Target: MNPFTPDVVTAIMRHMNGDHADDCRVICQGLGRQPGATAAAMTGMDAAGMEFEATVDGAPVPVRVPFRATLTERRQVRAEAAWMYRESCALLGVTPRPDAS

Starting binder: MSRKEELLAEIDRLLEEIAEVLGANESSPEKGRKAIEEFRAFKREQMEEARRMSEKDLEKLVKILKAQKGRVKRNKKITAQEMMFRLEWLIDAM

This is the structural model for those sequences.
Amino acid sequence: MNPFTPDVVTAIMRHMNGDHADDCRVICQGLGRQPGATAAAMTGMDAAGMEFEATVDGAPVPVRVPFRATLTERRQVRAEAAWMYRESCALLGVTPRPDAS
Amino acid sequence: MSRKEELLAEIDRLLEEIAEVLGANESSPEKGRKAIEEFRAFKREQMEEARRMSEKDLEKLVKILKAQKGRVKRNKKITAQEMMFRLEWLIDAM
């Protein structure tokens, strides 16, 4: 059973896709192993990972990025998403954006 | 009252105002009461954390909360869960 209610998943998706859409693309490029992705949106999550739809060569490609641990709380998801972004930046050799935005 | 106490009192007021807006934005009184309850639980946790912050960080938090109060007033679709996630993100980035 997914420990995150639909309301919580929707809230996380709205934030990630609104304010952090570029982070979603970078995560798919790095940890998601789709370096050709030109865009991405978060499409869901559970305790074990986050799901995206990346745009690669103009076509939708589903991408799943596993979490480092099983998560049960909203605050853990925020921390893991930030780590996924920073790790993906490192894999791509790019400087992460500042956290204060 | 000390500067820190003044900042903490303002943070408490701003969080309460946000809770009230989130409740008023909901489509029914029952959903409004749920939103307020959820956000007040979050407020209690945030006040505990705020008491351990420096004055400099408290000033940053006031600015964040003022901006987010404006955001929920302008966008009535933002839910309490979404605002909590957003605030956690913004506060951790301070």

The target is a DUF2470 domain-containing protein from Actinomycetes, possibly one domain of it, and the binder is a 94-residue helical miniprotein. The site spans two helical stretches of the target, roughly D7 to D23 and R74 to A82, plus a loop from R97 to S101. The binder meets it mainly through helix 4. All structures and binding effects here are computed, and only experiments could confirm them. Each variant is compared with its parent, the best design up to that point.

## R86K

Binder R86, on helix 4, rests against target H15 and forms a salt bridge with target D19. The R86K variant is a better predicted binder and becomes the parent. Lysine keeps both interactions, so the contacts don't explain the gain, though a slimmer positive side chain may fit more easily here.

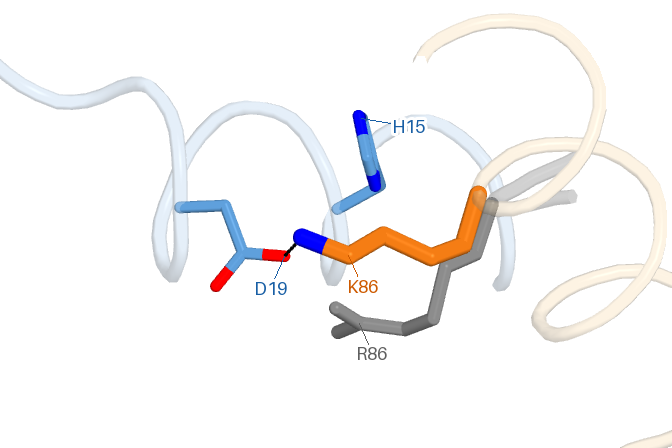
R86K beside target H15 and D19, with the old side chain in gray, the new one in orange and target residues in blue. Here and below, any dashes link polar atoms that lie close in one sampled model; the text counts only contacts that most of the models share.

## Q46V + R71G

Binder Q46, on helix 2, only grazes target R75, while binder R71, on helix 3, has no lasting contact with the target. The pair comes out ahead in the prediction, and both mutations are carried forward. Neither new residue makes a steady target contact. Any benefit is probably indirect, and it can't be assigned to either mutation.

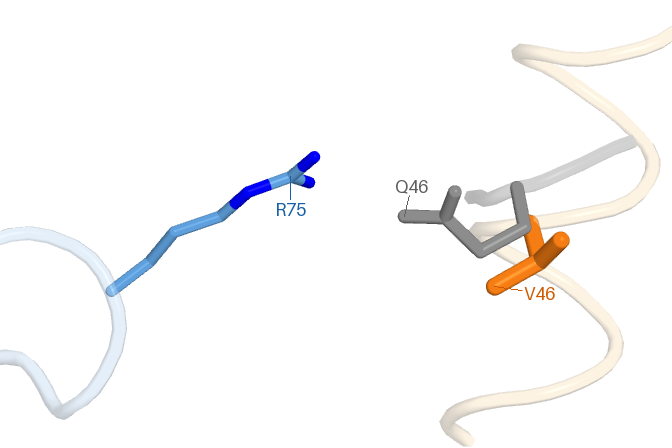
Q46V near target R75.

## E88M

Binder E88, on helix 4, forms a salt bridge with target R74 and lies against target R75. Methionine here is expected to reduce affinity, so the parent stays. M88 touches both arginines but cannot pair with their charge, which is the likely cost. Binder Q81, M84 and W89 also lose contact with target V8, R74 and A82, respectively.

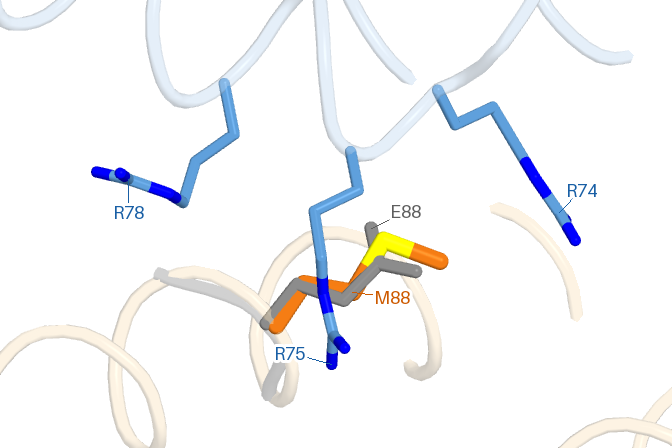
E88M with target R74, R75 and R78.

## E82D

In the parent, helix 4 residue E82 sits against target A11 and R14. Shortening it to aspartate is computed to be unfavorable. D82 touches A11 and makes a salt bridge with R14, but no longer nestles against that arginine. Glutamate's extra methylene may supply a fit that charge alone doesn't replace.

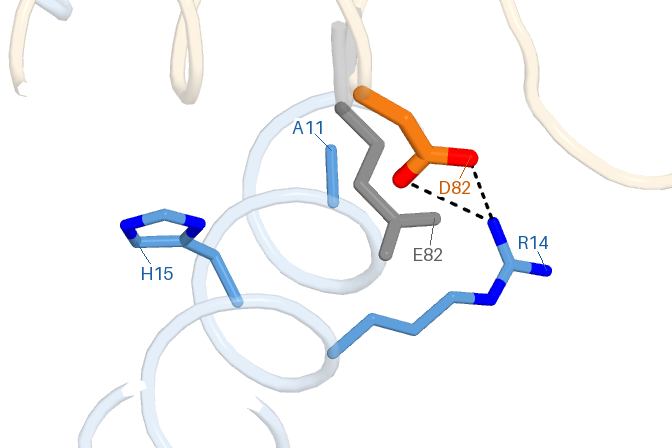
E82D with target A11, R14 and H15.

## Q81A + A93M

Binder Q81 touches target V8 and hydrogen-bonds to target R74. At the other end of helix 4, A93 just brushes target D99. This variant is far less likely to bind, by the model, and is dropped. It has no reliable placement on the target, so its contacts can't be read. Losing the glutamine's hydrogen bond or adding bulk by the loop could each be responsible.

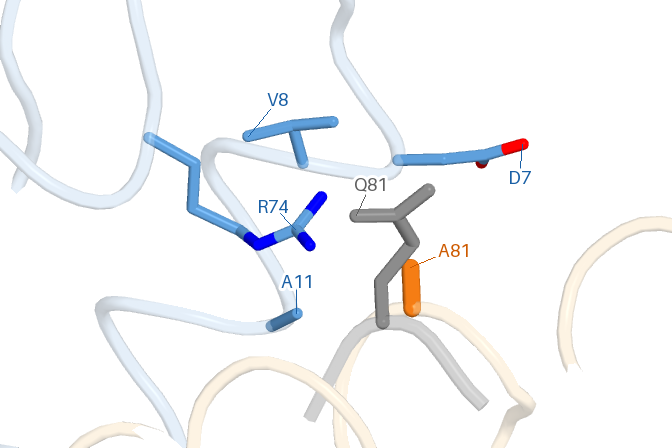
Q81A with target D7, V8, A11 and R74.

## E88N + A93H

These mutations replace binder E88, which pairs with target R74 and touches R75, and binder A93, at the fringe of target D99. The result is a much poorer predicted binder, with no dependable docked structure. Asparagine removes the negative charge, as methionine does, but the histidine may also contribute, and this variant can't separate the two.

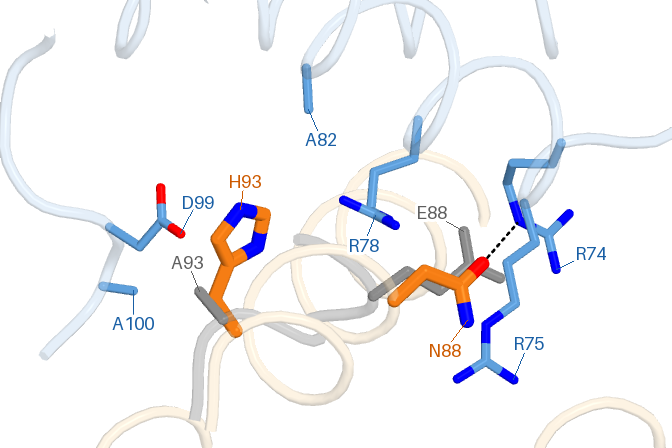
E88N + A93H with target R74, R75, R78, A82, D99 and A100.

## E82V

Binder E82, the neighbor of target A11 and R14, now becomes valine. The variant falls far behind in the prediction, and the model can't settle on a bound arrangement. Valine is short, uncharged and branched close to the backbone, so it plausibly suits neither the arginine nor the binder's own helix.

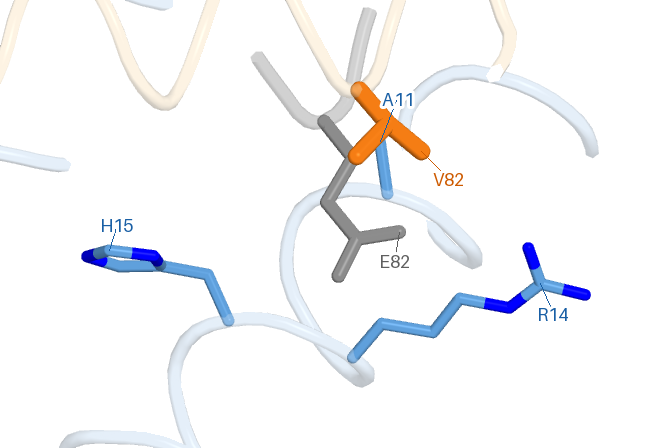
E82V with target A11, R14 and H15.

## K86Y

The parent's K86 lies against target H15 and pairs with target D19. Tyrosine in its place is expected to reduce affinity sharply. No trustworthy complex emerges. Since arginine and lysine are both accommodated, the position seems to prefer a flexible positive side chain to a rigid, neutral ring.

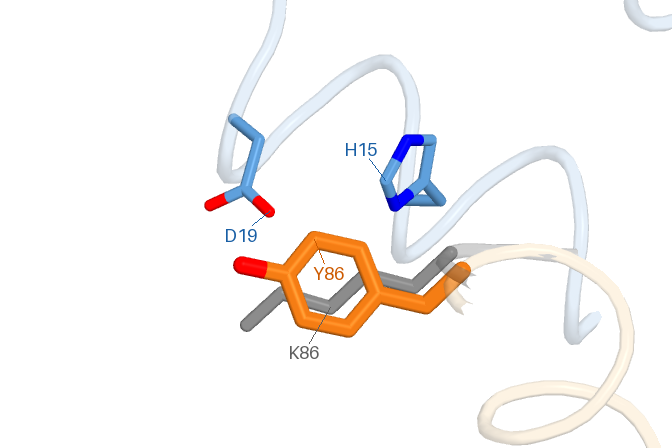
K86Y with target H15 and D19.

## D92F

Binder D92, late in helix 4, forms salt bridges with target R75 and R78 and also rests against R78. The mutation is computed to be strongly unfavorable. F92 still touches R78, but both salt bridges disappear, as does the one from binder E49 to target R75. New contacts from binder E88 to target R74 and R78, and from binder L90 to target S101, apparently can't make up for the lost charge pairing.

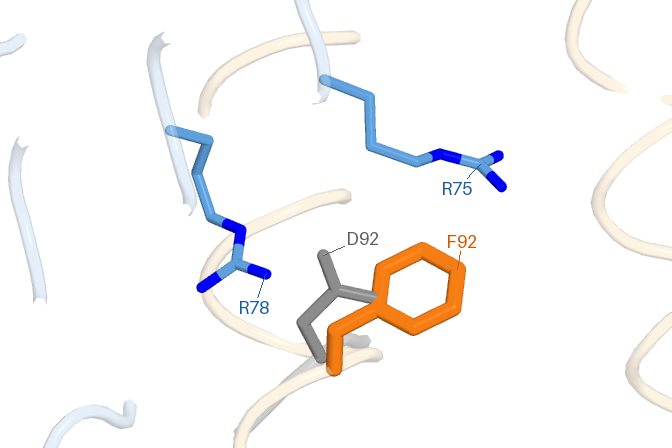
D92F with target R75 and R78.

## E82S

Serine is the next replacement for binder E82, which contacts target A11 and R14. By the model, this variant is much less likely to bind, and its position on the target is uncertain. Small and polar is evidently not enough. Aspartate costs less than valine or serine, which suggests that negative charge matters here, along with glutamate's reach.

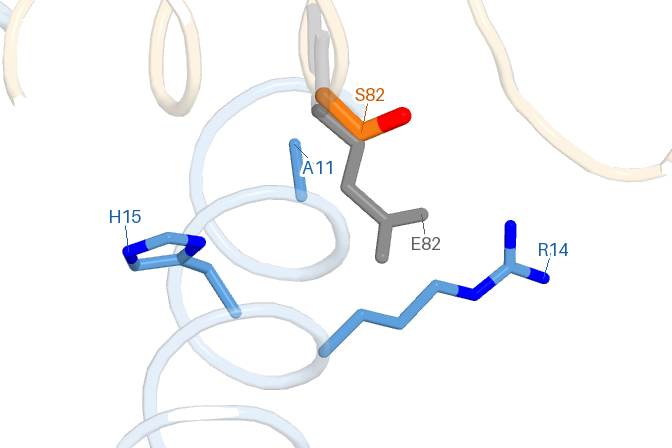
E82S with target A11, R14 and H15.

## T79V

Binder T79, in the loop before helix 4, makes only glancing contact with target A11 and R14. T79V is a poorer predicted binder than the parent. Valine skims R14 alone, while binder I78 gains contact with target D7 and T10, and target R75 trades binder E49 for E45 as its partner. Threonine's hydroxyl may help cap the start of helix 4, though the contacts give no clear cause.

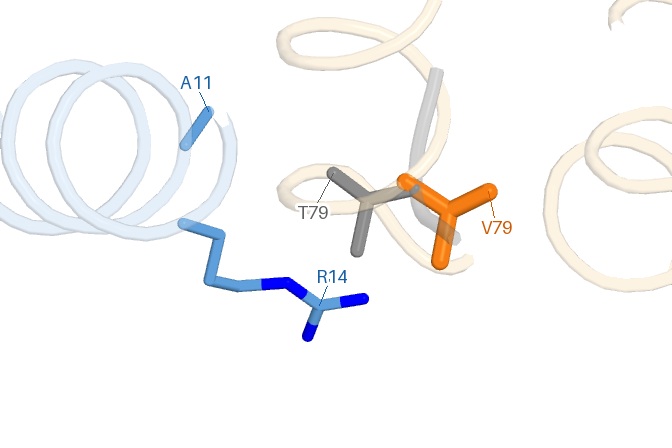
T79V with target A11 and R14.

## A93N

Binder A93, which hardly reaches target D99, is now mutated on its own. A93N is expected to enhance affinity greatly, and it becomes the new parent. N93 fits against target D99 and S101 and hydrogen-bonds to the backbone of A100 and S101. Binder W89 also gains a hydrogen bond to the backbone of target D99.

A compact amide is well suited to the exposed backbone of a loop, and these bonds probably explain the gain. It comes even though binder F85 loses contact with target V77 and binder E38 moves near the like-charged target D7.

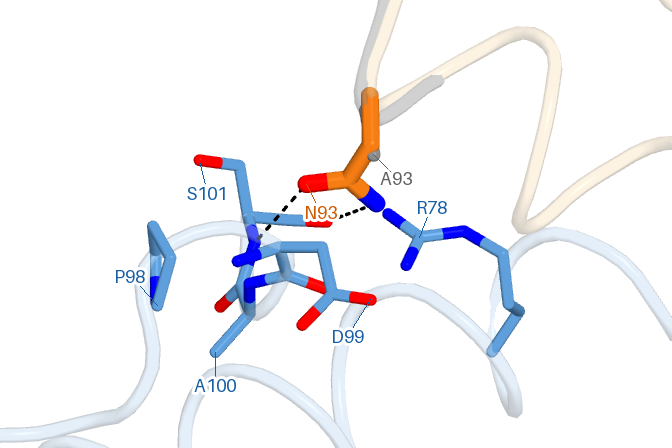
A93N with target R78, P98, D99, A100 and S101.

## Q81N + M84I

Binder Q81 contacts target V8 and hydrogen-bonds to target R74, and binder M84, a turn along the helix, leans on that same arginine. The double mutant comes out well behind the new parent in the prediction. N81 only skirts target D7, V8, A11 and R74, and I84 scarcely meets R74. Binder F85 loses its contact with target M16, and binder W89 its bond to the loop. Both replacements have less reach, which may loosen the interface, but their separate effects are unknown.

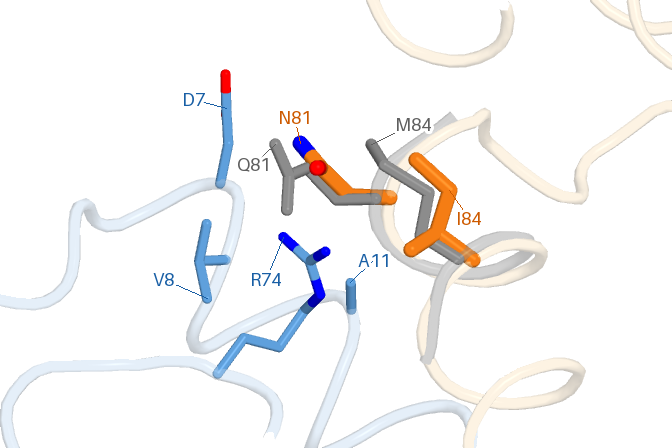
Q81N + M84I with target D7, V8, A11 and R74.

## E88M with N93 in place

In this parent, binder E88 still touches target R74 and R75 and forms a salt bridge with R74. Methionine is again computed to be unfavorable. It keeps contact with both arginines without the charge pair, while binder F85 shifts from target M16 to V77. The same result in two parents supports a preference for an acid here.

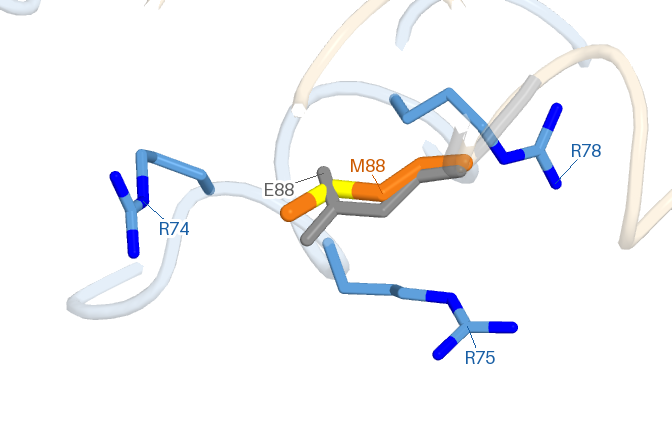
E88M with target R74, R75 and R78.

## E82D + E88M

Binder E82 now has a salt bridge to target R14 as well as close contact with A11 and R14, and binder E88 sits by target R74 and R75, paired with R74. Mutating both gives a poorer predicted binder. D82 retains only the salt bridge, M88 touches target R74, R75 and R78 without one, and binder F85 loses target M16. Each mutation is unfavorable alone in the model, so both probably contribute.

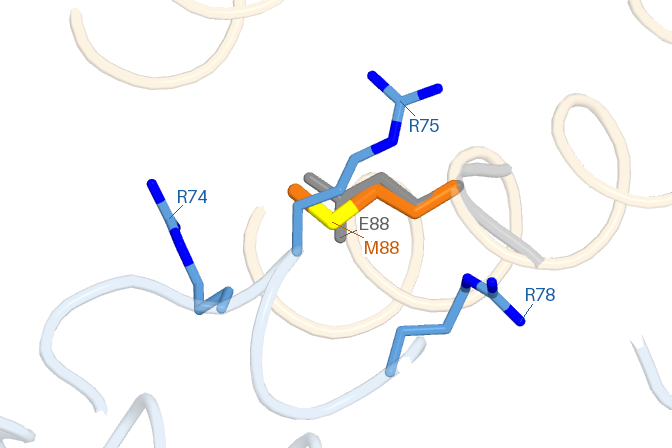
E88M with target R74, R75 and R78.

## E49L

Binder E49 reaches from helix 2 to form a salt bridge with target R75. With leucine there, the variant is less likely to bind, by the model, and is not kept. L49 makes only marginal contact with R75, suggesting that this charge pair is useful even though it lies outside the main binding helix.

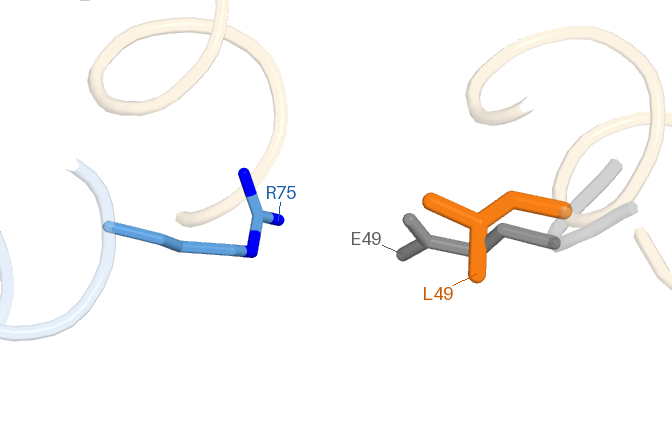
E49L with target R75.

## The resulting design

The best design overall carries Q46V + R71G + R86K + A93N. It is a far better predicted binder than the start, and its interface is modelled with confidence.

Final binder: MSRKEELLAEIDRLLEEIAEVLGANESSPEKGRKAIEEFRAFKREVMEEARRMSEKDLEKLVKILKAQKGGVKRNKKITAQEMMFKLEWLIDNM

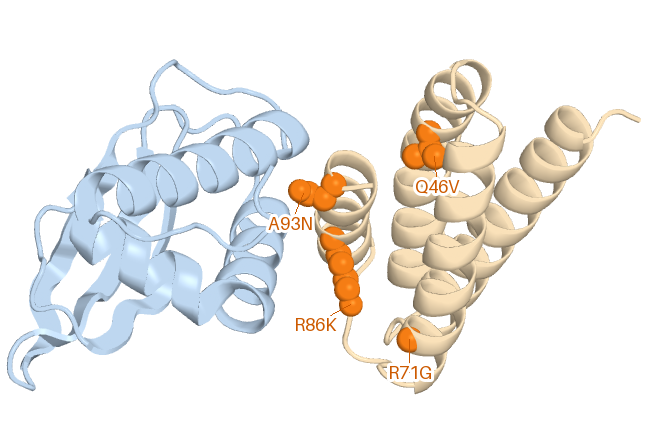
The whole final complex, with the target in pale blue, the binder in pale orange and side chains that differ from the start as orange spheres.

## What the target wants

The predictions favor a helix with an aromatic center and polar partners around it. Binder F85 lies against target I12, H15, M16, R74 and R78, and binder W89 against target H20, R78, A81 and A82. Neither is mutated here, so their importance is inferred from contacts alone.

The target's arginines call for acids on the binder: E82 for R14, E88 for R74, E49 for R75, and D92 for R75 and R78. The long side chains of binder Q81 and M84 also meet target R74 and look worth keeping. Lysine is preferred at binder position 86, although in the final model it touches target H15 without the earlier salt bridge to D19. The one large predicted gain comes from asparagine at binder position 93, which hydrogen-bonds to the target's loop backbone.

The predictions argue against swapping those interface acids for hydrophobic residues, shortening binder E82, trimming Q81 and M84 together, or putting tyrosine at 86 or valine at 79.